Biochemist: We have a 67-residue minibinder and its target, a cupin from Pseudomonadota.

Target sequence: MRRLAPAVLLAVAPLGAALAHGPADHAAPGAEKVTLLQRQPLARAPGTAIQMISVEYAPGQVSIPHRHPGAAFVYVVEGEVVSRLEGGQEVRYRAGQSWYEPPGVPHLVSRNASATRKARMVAVLVHGENEPVLEPLPAR

Starting binder: LKNLSKYFRKKFPKFTDRQLKAALRFVKVYKNEYGFSIKEVYEKYKVYHPGLTYEDFKEMIKYLLKQ

The two are predicted to dock like this:
């Protein structure tokens, strides 16, 4: 008595998937490099903390839509970034420019504006010590 | 929900329901929709929500997926 018919699968690994994880160009969406720089409770606002992060976008890097339940303050250190919050328009930010993300507002577009140069930004995330800092948004 | 075992709550006492749901959301979006490995999801999650080892993260997710 046979339990299962064999499934013959051609193991076709799409070449694009392998290249999507390449180090320089066309990094997979959401693959930006994020580094925790510091995390601090705020003595003058008990129950509140800040988290400072560095975000590095490879050329062409796109982030996944997300939101911050707290607030986010973003400063562009290097290169150029295109950003769009829900309800707003796309804005291209250059090094030295900054933006604010109100609590809970979906960040629908965040990408490196350059296909050839990296971009880097620093973000300060303000949040309750017991709440999520980032919530990625499902496609639907 | 409130059906979490005493063992789970004792092991993860500082995680609110919102934080637990956020951890599941990281898995649902990054792994299930964008193809990241569970290790890669953990590495992203821990930047924003430090305090868990990889093994503890996996145990937490495994338990929460049964809920």
């Amino acid at each position: 008595m046979r339990r299962l018919a064999p499934a013959v699968l051609l193991a076709v690994a799409p070449l694009g998937a392998a290249l999507a994880h390449g180090p320089a160009d066309h990094a997979a969406p959401g693959a930006e490099k994020v580094t925790l720089l510091q995390r601090q409770p705020l003595a003058r606002a008990p129950g509140t903390a800040i988290q400072m992060i560095s975000v590095e976008y490879a050329p062409g890097q796109v982030s996944i839509p997300h939101r911050h339940p707290g607030a986010a303050f973003v400063y562009v250190v290097e290169g150029e970034v295109v950003s769009r919050l829900e309800g707003g328009q796309e804005v291209r930010y250059r090094a030295g420019q900054s933006w604010y993300e109100p609590p809970g507002v979906p960040h629908l577009v965040s990408r490196n504006a350059s296909a050839t140069r990296k971009a880097r930004m620093v973000a300060v995330l303000v949040h309750g010590e017991n709440e999520p800092v980032l919530e990625p948004l499902p496609a639907r | 929900l409130k059906n979490l075992s005493k063992y789970f709550r004792k092991k993860f006492p500082k995680f609110t329901d919102r934080q637990l749901k956020a951890a599941l959301r990281f898995v649902k979006v990054y792994k299930n929709e964008y193809g990241f490995s569970i290790k890669e999801v953990y590495e992203k999650y821990k930047v924003y929500h430090p305090g868990l080892t990889y093994e503890d993260f996996k145990e937490m997710i495994k338990y929460l997926l049964k809920q």

How does the binder sit?

Structural biologist: The structures and outcomes are all computed, not measured, with each effect coming from a comparison of predicted interfaces. The binder's second helix lies along a proline-rich loop of the target, from Asn130 to Ala139. Binder Tyr34 and Phe36 reach another target loop at Pro29 to Ala31, while Val47 and Tyr48 on the third helix rest against the target's strands. Each mutant is built on the best design so far, the reference, and compared with it.

Biochemist: What happens with Y34M and F36P?

Structural biologist: The mutant ranks far lower. In the reference, Tyr34 lies against target Pro29 and Ile64, and Phe36, in the following loop, covers target Gly30 and Ala31. The mutant cannot be placed reliably, so its contacts are unknown. Losing the rings or constraining the loop with proline could be responsible.

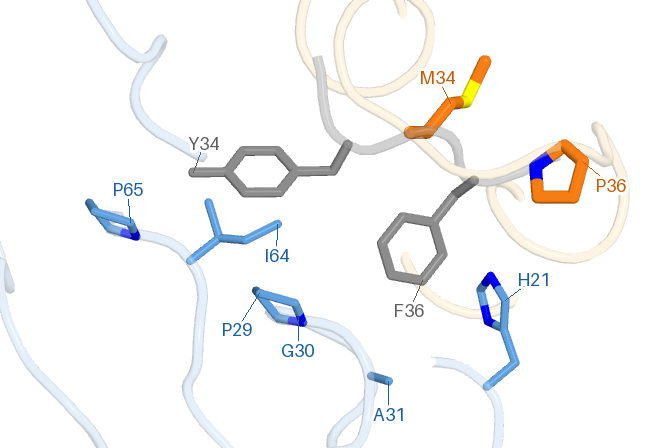
Y34M and F36P laid onto the reference pose, with old side chains gray, new ones orange, and target residues including Pro29, Gly30 and Ile64 blue. In every panel, a dashed line is a polar contact in that particular model; the description keeps to bonds found in a majority of the models.

Biochemist: And E33V with F36Y?

Structural biologist: The ranking is about the same. Glu33, on the second helix, touches target Pro138 and hydrogen-bonds to the backbone of Ala139, which valine only grazes. Tyr36 keeps an aromatic ring and bonds to the target backbone at Pro29 and Ala31. The effects may cancel, or both may be small. Neither edit is kept.

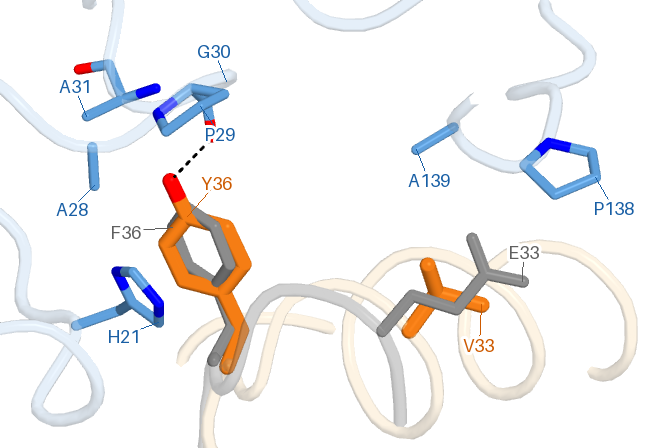
F36Y and E33V near target Pro29, Ala31, Pro138 and Ala139.

Biochemist: What about F26M, V29M and Y34W, all on the second helix?

Structural biologist: Together they underperform in silico. Phe26 spans target Leu134 and Pro136, but methionine reaches only the proline. Met29 keeps valine's partners, and Trp34 spreads farther than tyrosine, adding target Pro65 and Leu137 to Ala139. A broader footprint is evidently not enough, and the lost contact with target Leu134 may be part of the cost.

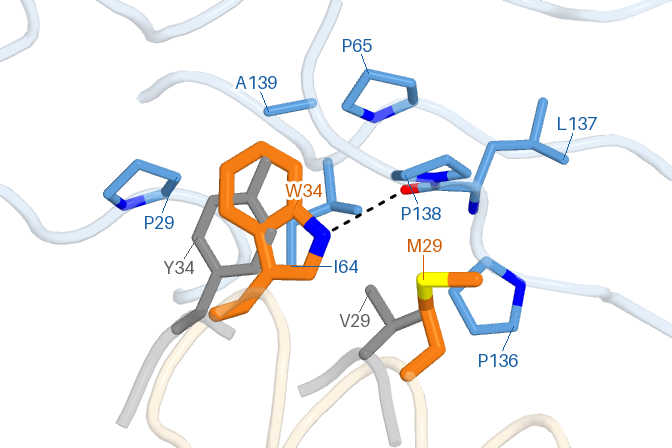
Y34W and V29M with target Pro29, Ile64 and Pro136 to Ala139.

Biochemist: How do T16M and Q19T fare?

Structural biologist: They make no appreciable difference, so the reference stays. Met16, in the loop before the second helix, still touches target Asn130 but loses threonine's hydrogen bond to its backbone. Thr19 supplies such a bond where glutamine only made contact, which may compensate.

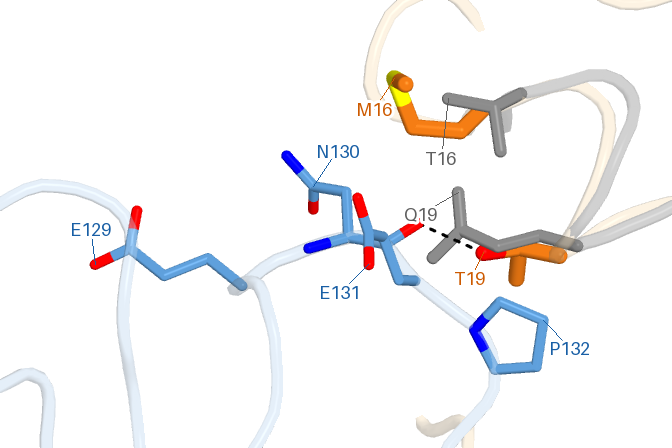
Q19T and T16M beside target Glu129 to Pro132.

Biochemist: And F26W, V29I and Y30F?

Structural biologist: This mutant ranks level with the reference and is not carried forward. Trp26 retains target Leu134 and Pro136 and adds a hydrogen bond to the leucine's backbone. Ile29 still meets target Pro136 to Pro138, and Phe30 target Ile64 and Pro136. Similar hydrophobic side chains seem tolerated here, although binder residues 47 to 49 lose some contacts.

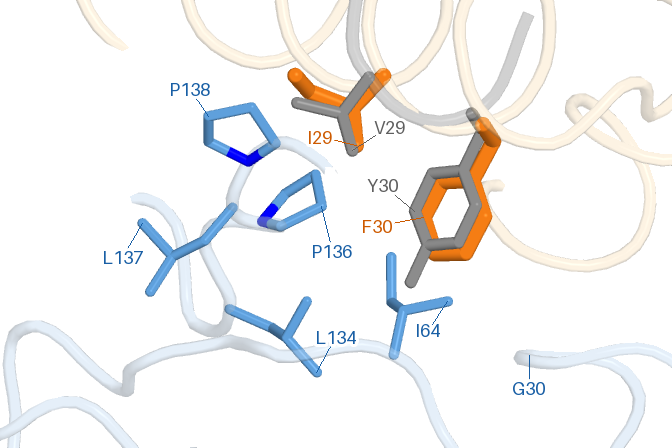
V29I and Y30F with target Ile64 and Pro136 to Pro138.

Biochemist: What do R25K and I38L do?

Structural biologist: They are expected to enhance affinity, and this becomes the reference. Arg25, on the second helix, rests on target Glu135 and Pro136 and bonds to the proline's backbone. Lysine gives up that bond but forms a salt bridge with Glu135, while staying near the target's like-charged Arg67. Binder Gln19 also gains a bond to the backbone of target Glu131. Residue 38, on the third helix, has no lasting target contact either way, though an indirect effect is possible.

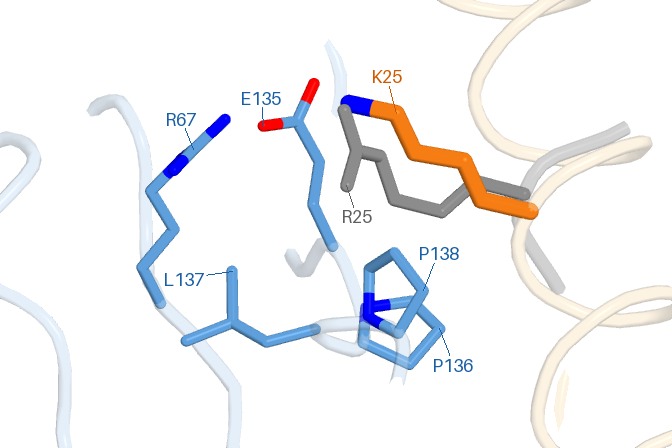
R25K among target Arg67, Glu135 and Pro136.

Biochemist: What about G35A and F36V?

Structural biologist: They are expected to hurt badly. Valine loses phenylalanine's hold on target Gly30 and Ala31, and residue 35 makes no consistent contact before or after. Such small target residues leave backbone exposed, which a flat ring probably covers better than a short, branched side chain. Replacing glycine may also strain the binder's loop.

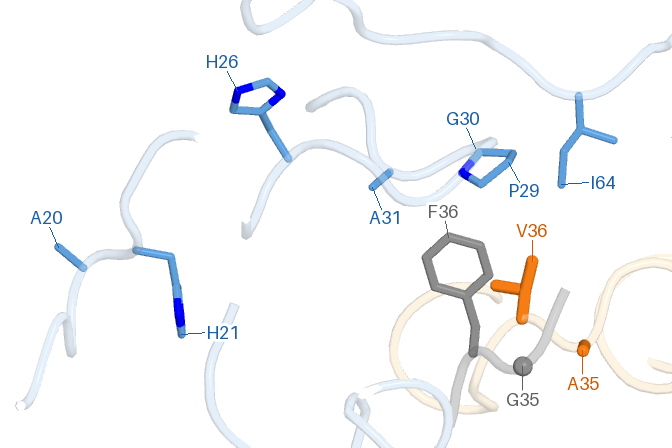
F36V and G35A near target Pro29, Gly30 and Ala31.

Biochemist: And A22N with K28R, on the second helix?

Structural biologist: The pair outperforms the reference in silico, and both edits are kept. Ala22 touches only target Pro132. Asparagine also reaches target Glu135 and hydrogen-bonds to the backbone of Leu134, a good match for a loop with accessible peptide groups. Arg28 lies on target Pro138 just as lysine does, so Asn22 is the likelier contributor.

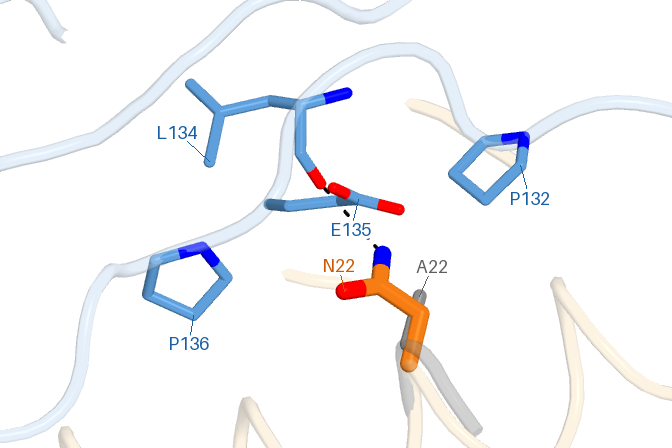
A22N beside target Pro132, Leu134 and Glu135.

Biochemist: How about E33W and Y34I?

Structural biologist: A large drop in affinity is predicted. Trp33 touches target Ala139 without glutamate's hydrogen bond, and Ile34 keeps target Ile64 but loses Pro29. The binder also shifts, its Arg28 and Val29 leaving target Pro138, which suggests that this end of the helix helps set the pose.

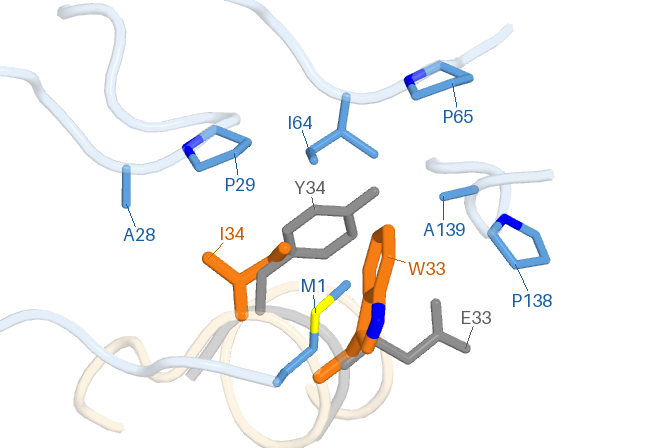
E33W and Y34I with target Pro29, Ile64, Pro138 and Ala139.

Biochemist: What comes of E33K and P50D?

Structural biologist: That mutant ranks lower. Lys33 also trades the bond to target Ala139 for simple contact. Pro50, in the loop after the third helix, sits against target Leu36, whereas aspartate merely brushes target Arg39. Either loss could matter.

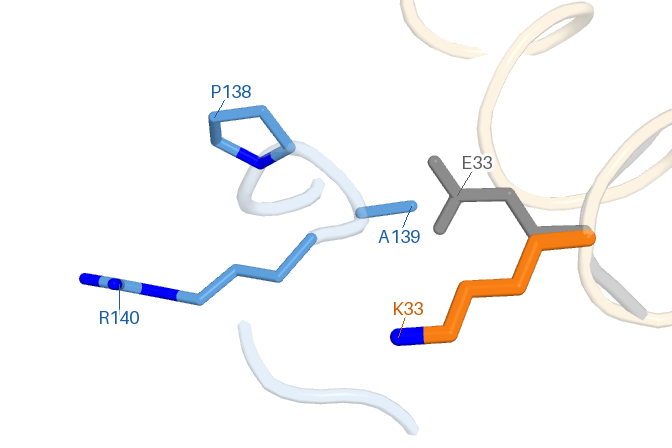
E33K near target Pro138, Ala139 and Arg140.

Biochemist: And K25R, F26V and Y48W?

Structural biologist: They are expected to reduce affinity. Arg25 adds contact with target Glu135, but Val26 loses target Leu134, as methionine does there. Trp48 keeps tyrosine's target partners, Val133 and Leu134, and adds Gln51, Ile53 and Leu125. Meanwhile binder Val47 loses its backbone hydrogen bond to target Gln51, so the bulkier ring may be displacing its neighbour.

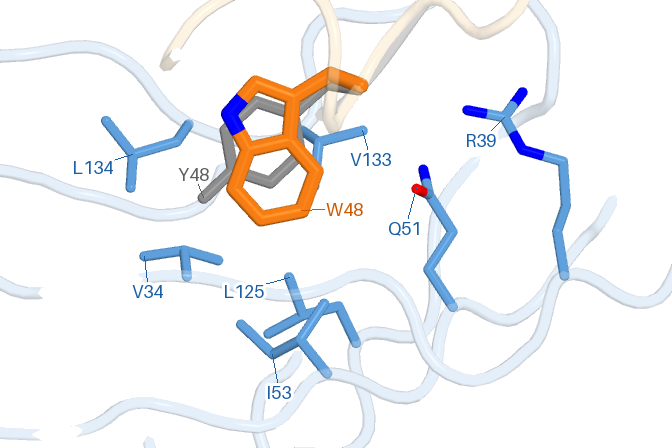
Y48W among target Gln51, Ile53, Leu125, Val133 and Leu134.

Biochemist: What about N22S with F36I?

Structural biologist: This one underperforms in silico. Ser22 keeps only target Pro132, apparently too short for asparagine's hydrogen bond. Phe36 in the reference contacts target His21, Gly30 and Ala31, while isoleucine just skims target Pro29 and Ile64.

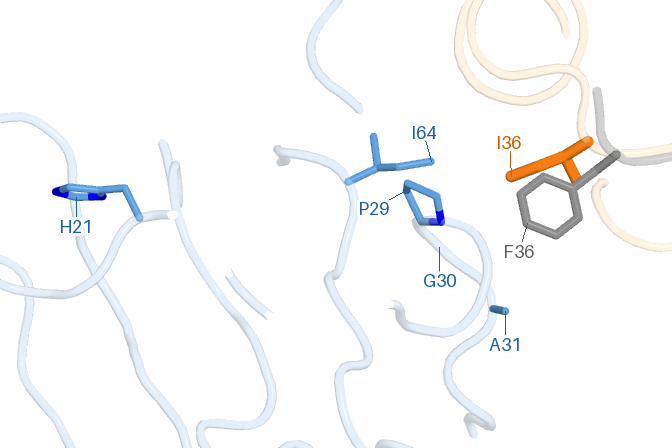
F36I with target His21, Pro29 to Ala31 and Ile64.

Biochemist: How do V29F and Y34M compare?

Structural biologist: They rank far below the reference. Phe29 adds target Leu137, but Met34 loses target Ile64 and hardly reaches Pro29. Binder Tyr30 also leaves target Pro136, and binder Glu33 loses its bond to target Ala139. The missing tyrosine, the extra bulk at 29, or both may unsettle the helix.

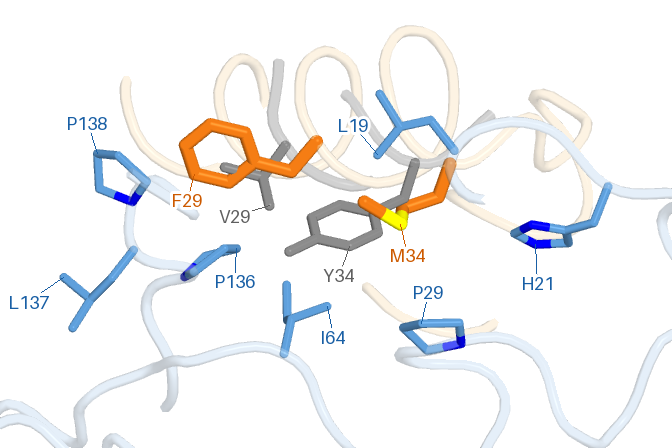
Y34M and V29F near target Pro29, Ile64 and Pro136 to Pro138.

Biochemist: And R18L with Y48H?

Structural biologist: The combination is expected to hurt. Arg18, on the second helix, forms a salt bridge with target Glu131, and leucine keeps only the contact with Pro132 next to it. His48 hydrogen-bonds to target Gln51 but loses target Leu134, and binder Val47 gives up its own bond to that glutamine. The new polar contacts seem not to repay these losses.

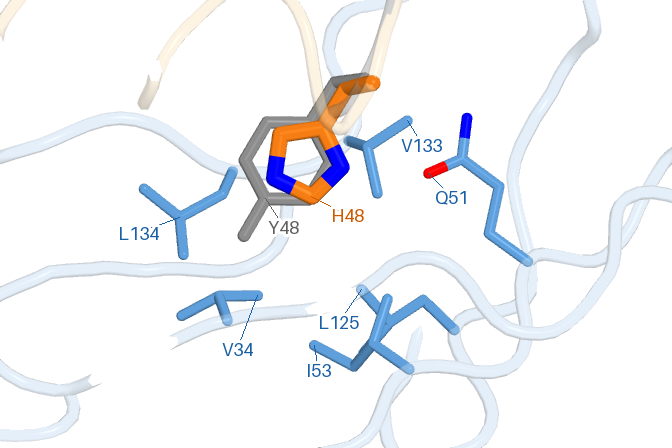
Y48H with target Gln51, Val133 and Leu134.

Biochemist: What if R18L comes with N22V?

Structural biologist: It ranks lower too. Both new side chains touch target Pro132, but the salt bridge to target Glu131 and the bond to target Leu134 are gone. Binder Lys25 pairs with target Glu135 here, a bridge that comes and goes between models, and that does not appear to compensate.

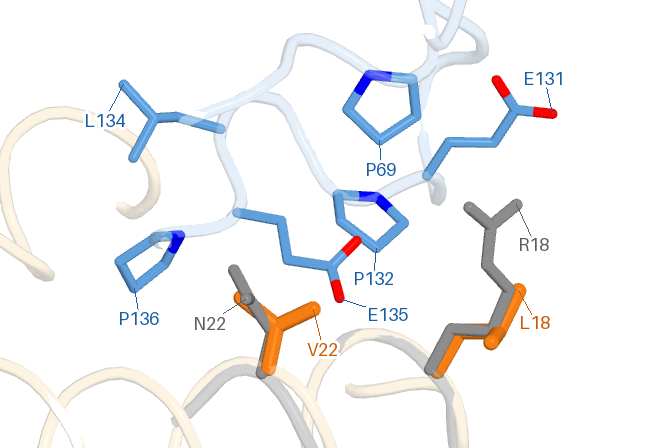
N22V and R18L beside target Glu131, Pro132 and Leu134.

Biochemist: What about P13S, T16S and R18K?

Structural biologist: They are expected to help, and all three are kept. Lys18 preserves the salt bridge to target Glu131 and now lies against it as well as Pro132. Ser16 bonds to the backbone of target Asn130 like threonine, and loop residue 13 has no steady partner in either form. New hydrogen bonds link binder Gln19 to target Glu129 and binder Tyr48 to target Arg39. The contacts do not single out one edit.

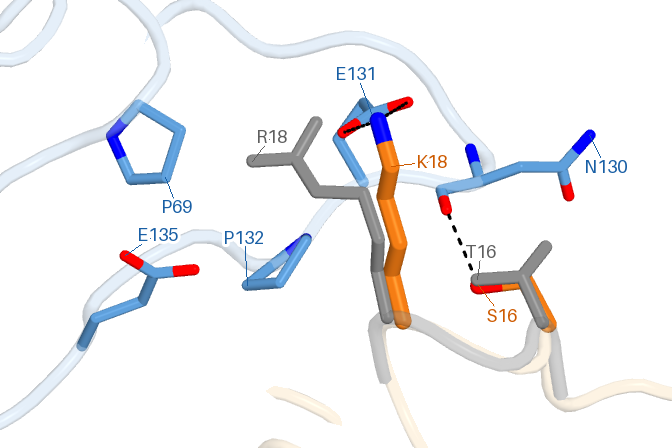
R18K and T16S with target Asn130, Glu131 and Pro132.

Biochemist: Which design is best overall?

Structural biologist: That last mutant, which carries P13S, T16S, R18K, A22N, R25K, K28R and I38L. It ranks far higher than the start, and its interface is predicted with confidence.

Final binder: LKNLSKYFRKKFSKFSDKQLKNALKFVRVYKNEYGFSLKEVYEKYKVYHPGLTYEDFKEMIKYLLKQ

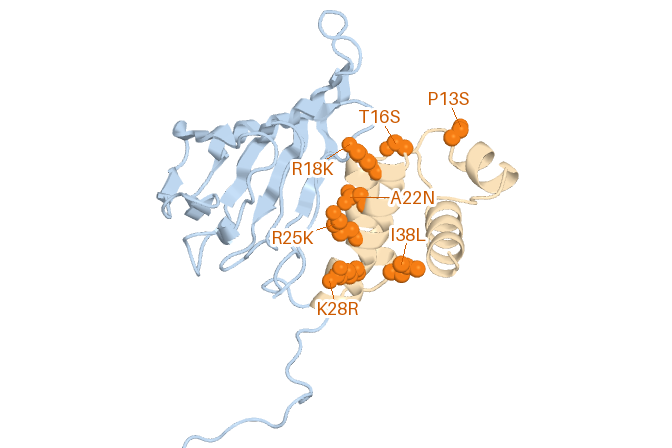
The final complex, with the target pale blue, the binder pale orange and side chains that differ from the start as orange spheres.

Biochemist: So what does this target want from a binder?

Structural biologist: Every mutant combines edits, so preferences at single positions are inferences. Along target Asn130 to Glu135, the predictions favor polar partners: a hydroxyl at binder position 16, a positive charge at 18, asparagine at 22 to reach the backbone, and perhaps lysine at 25.

Elsewhere they favor aromatic rings: binder Phe26 across target Leu134 and Pro136, Tyr34 between target Pro29 and Ile64, Phe36 over target Gly30 and Ala31, and Tyr48 against target Val133 and Leu134. Tryptophan at 26 and tyrosine at 36 appear tolerated, and hydrophobic residues at 29 and 30 complete the cover of target Pro136.

The predictions disfavor mutants that remove the ring at 26, 34 or 36, or that drop the polar interactions at 18 and 22. Glu33, Gly35 and Pro50 are safer left in the binder, though valine at 33 seems acceptable. Size alone is no guide, since the mutants with tryptophan at 34 or 48 reach more of the target from those positions and still rank lower.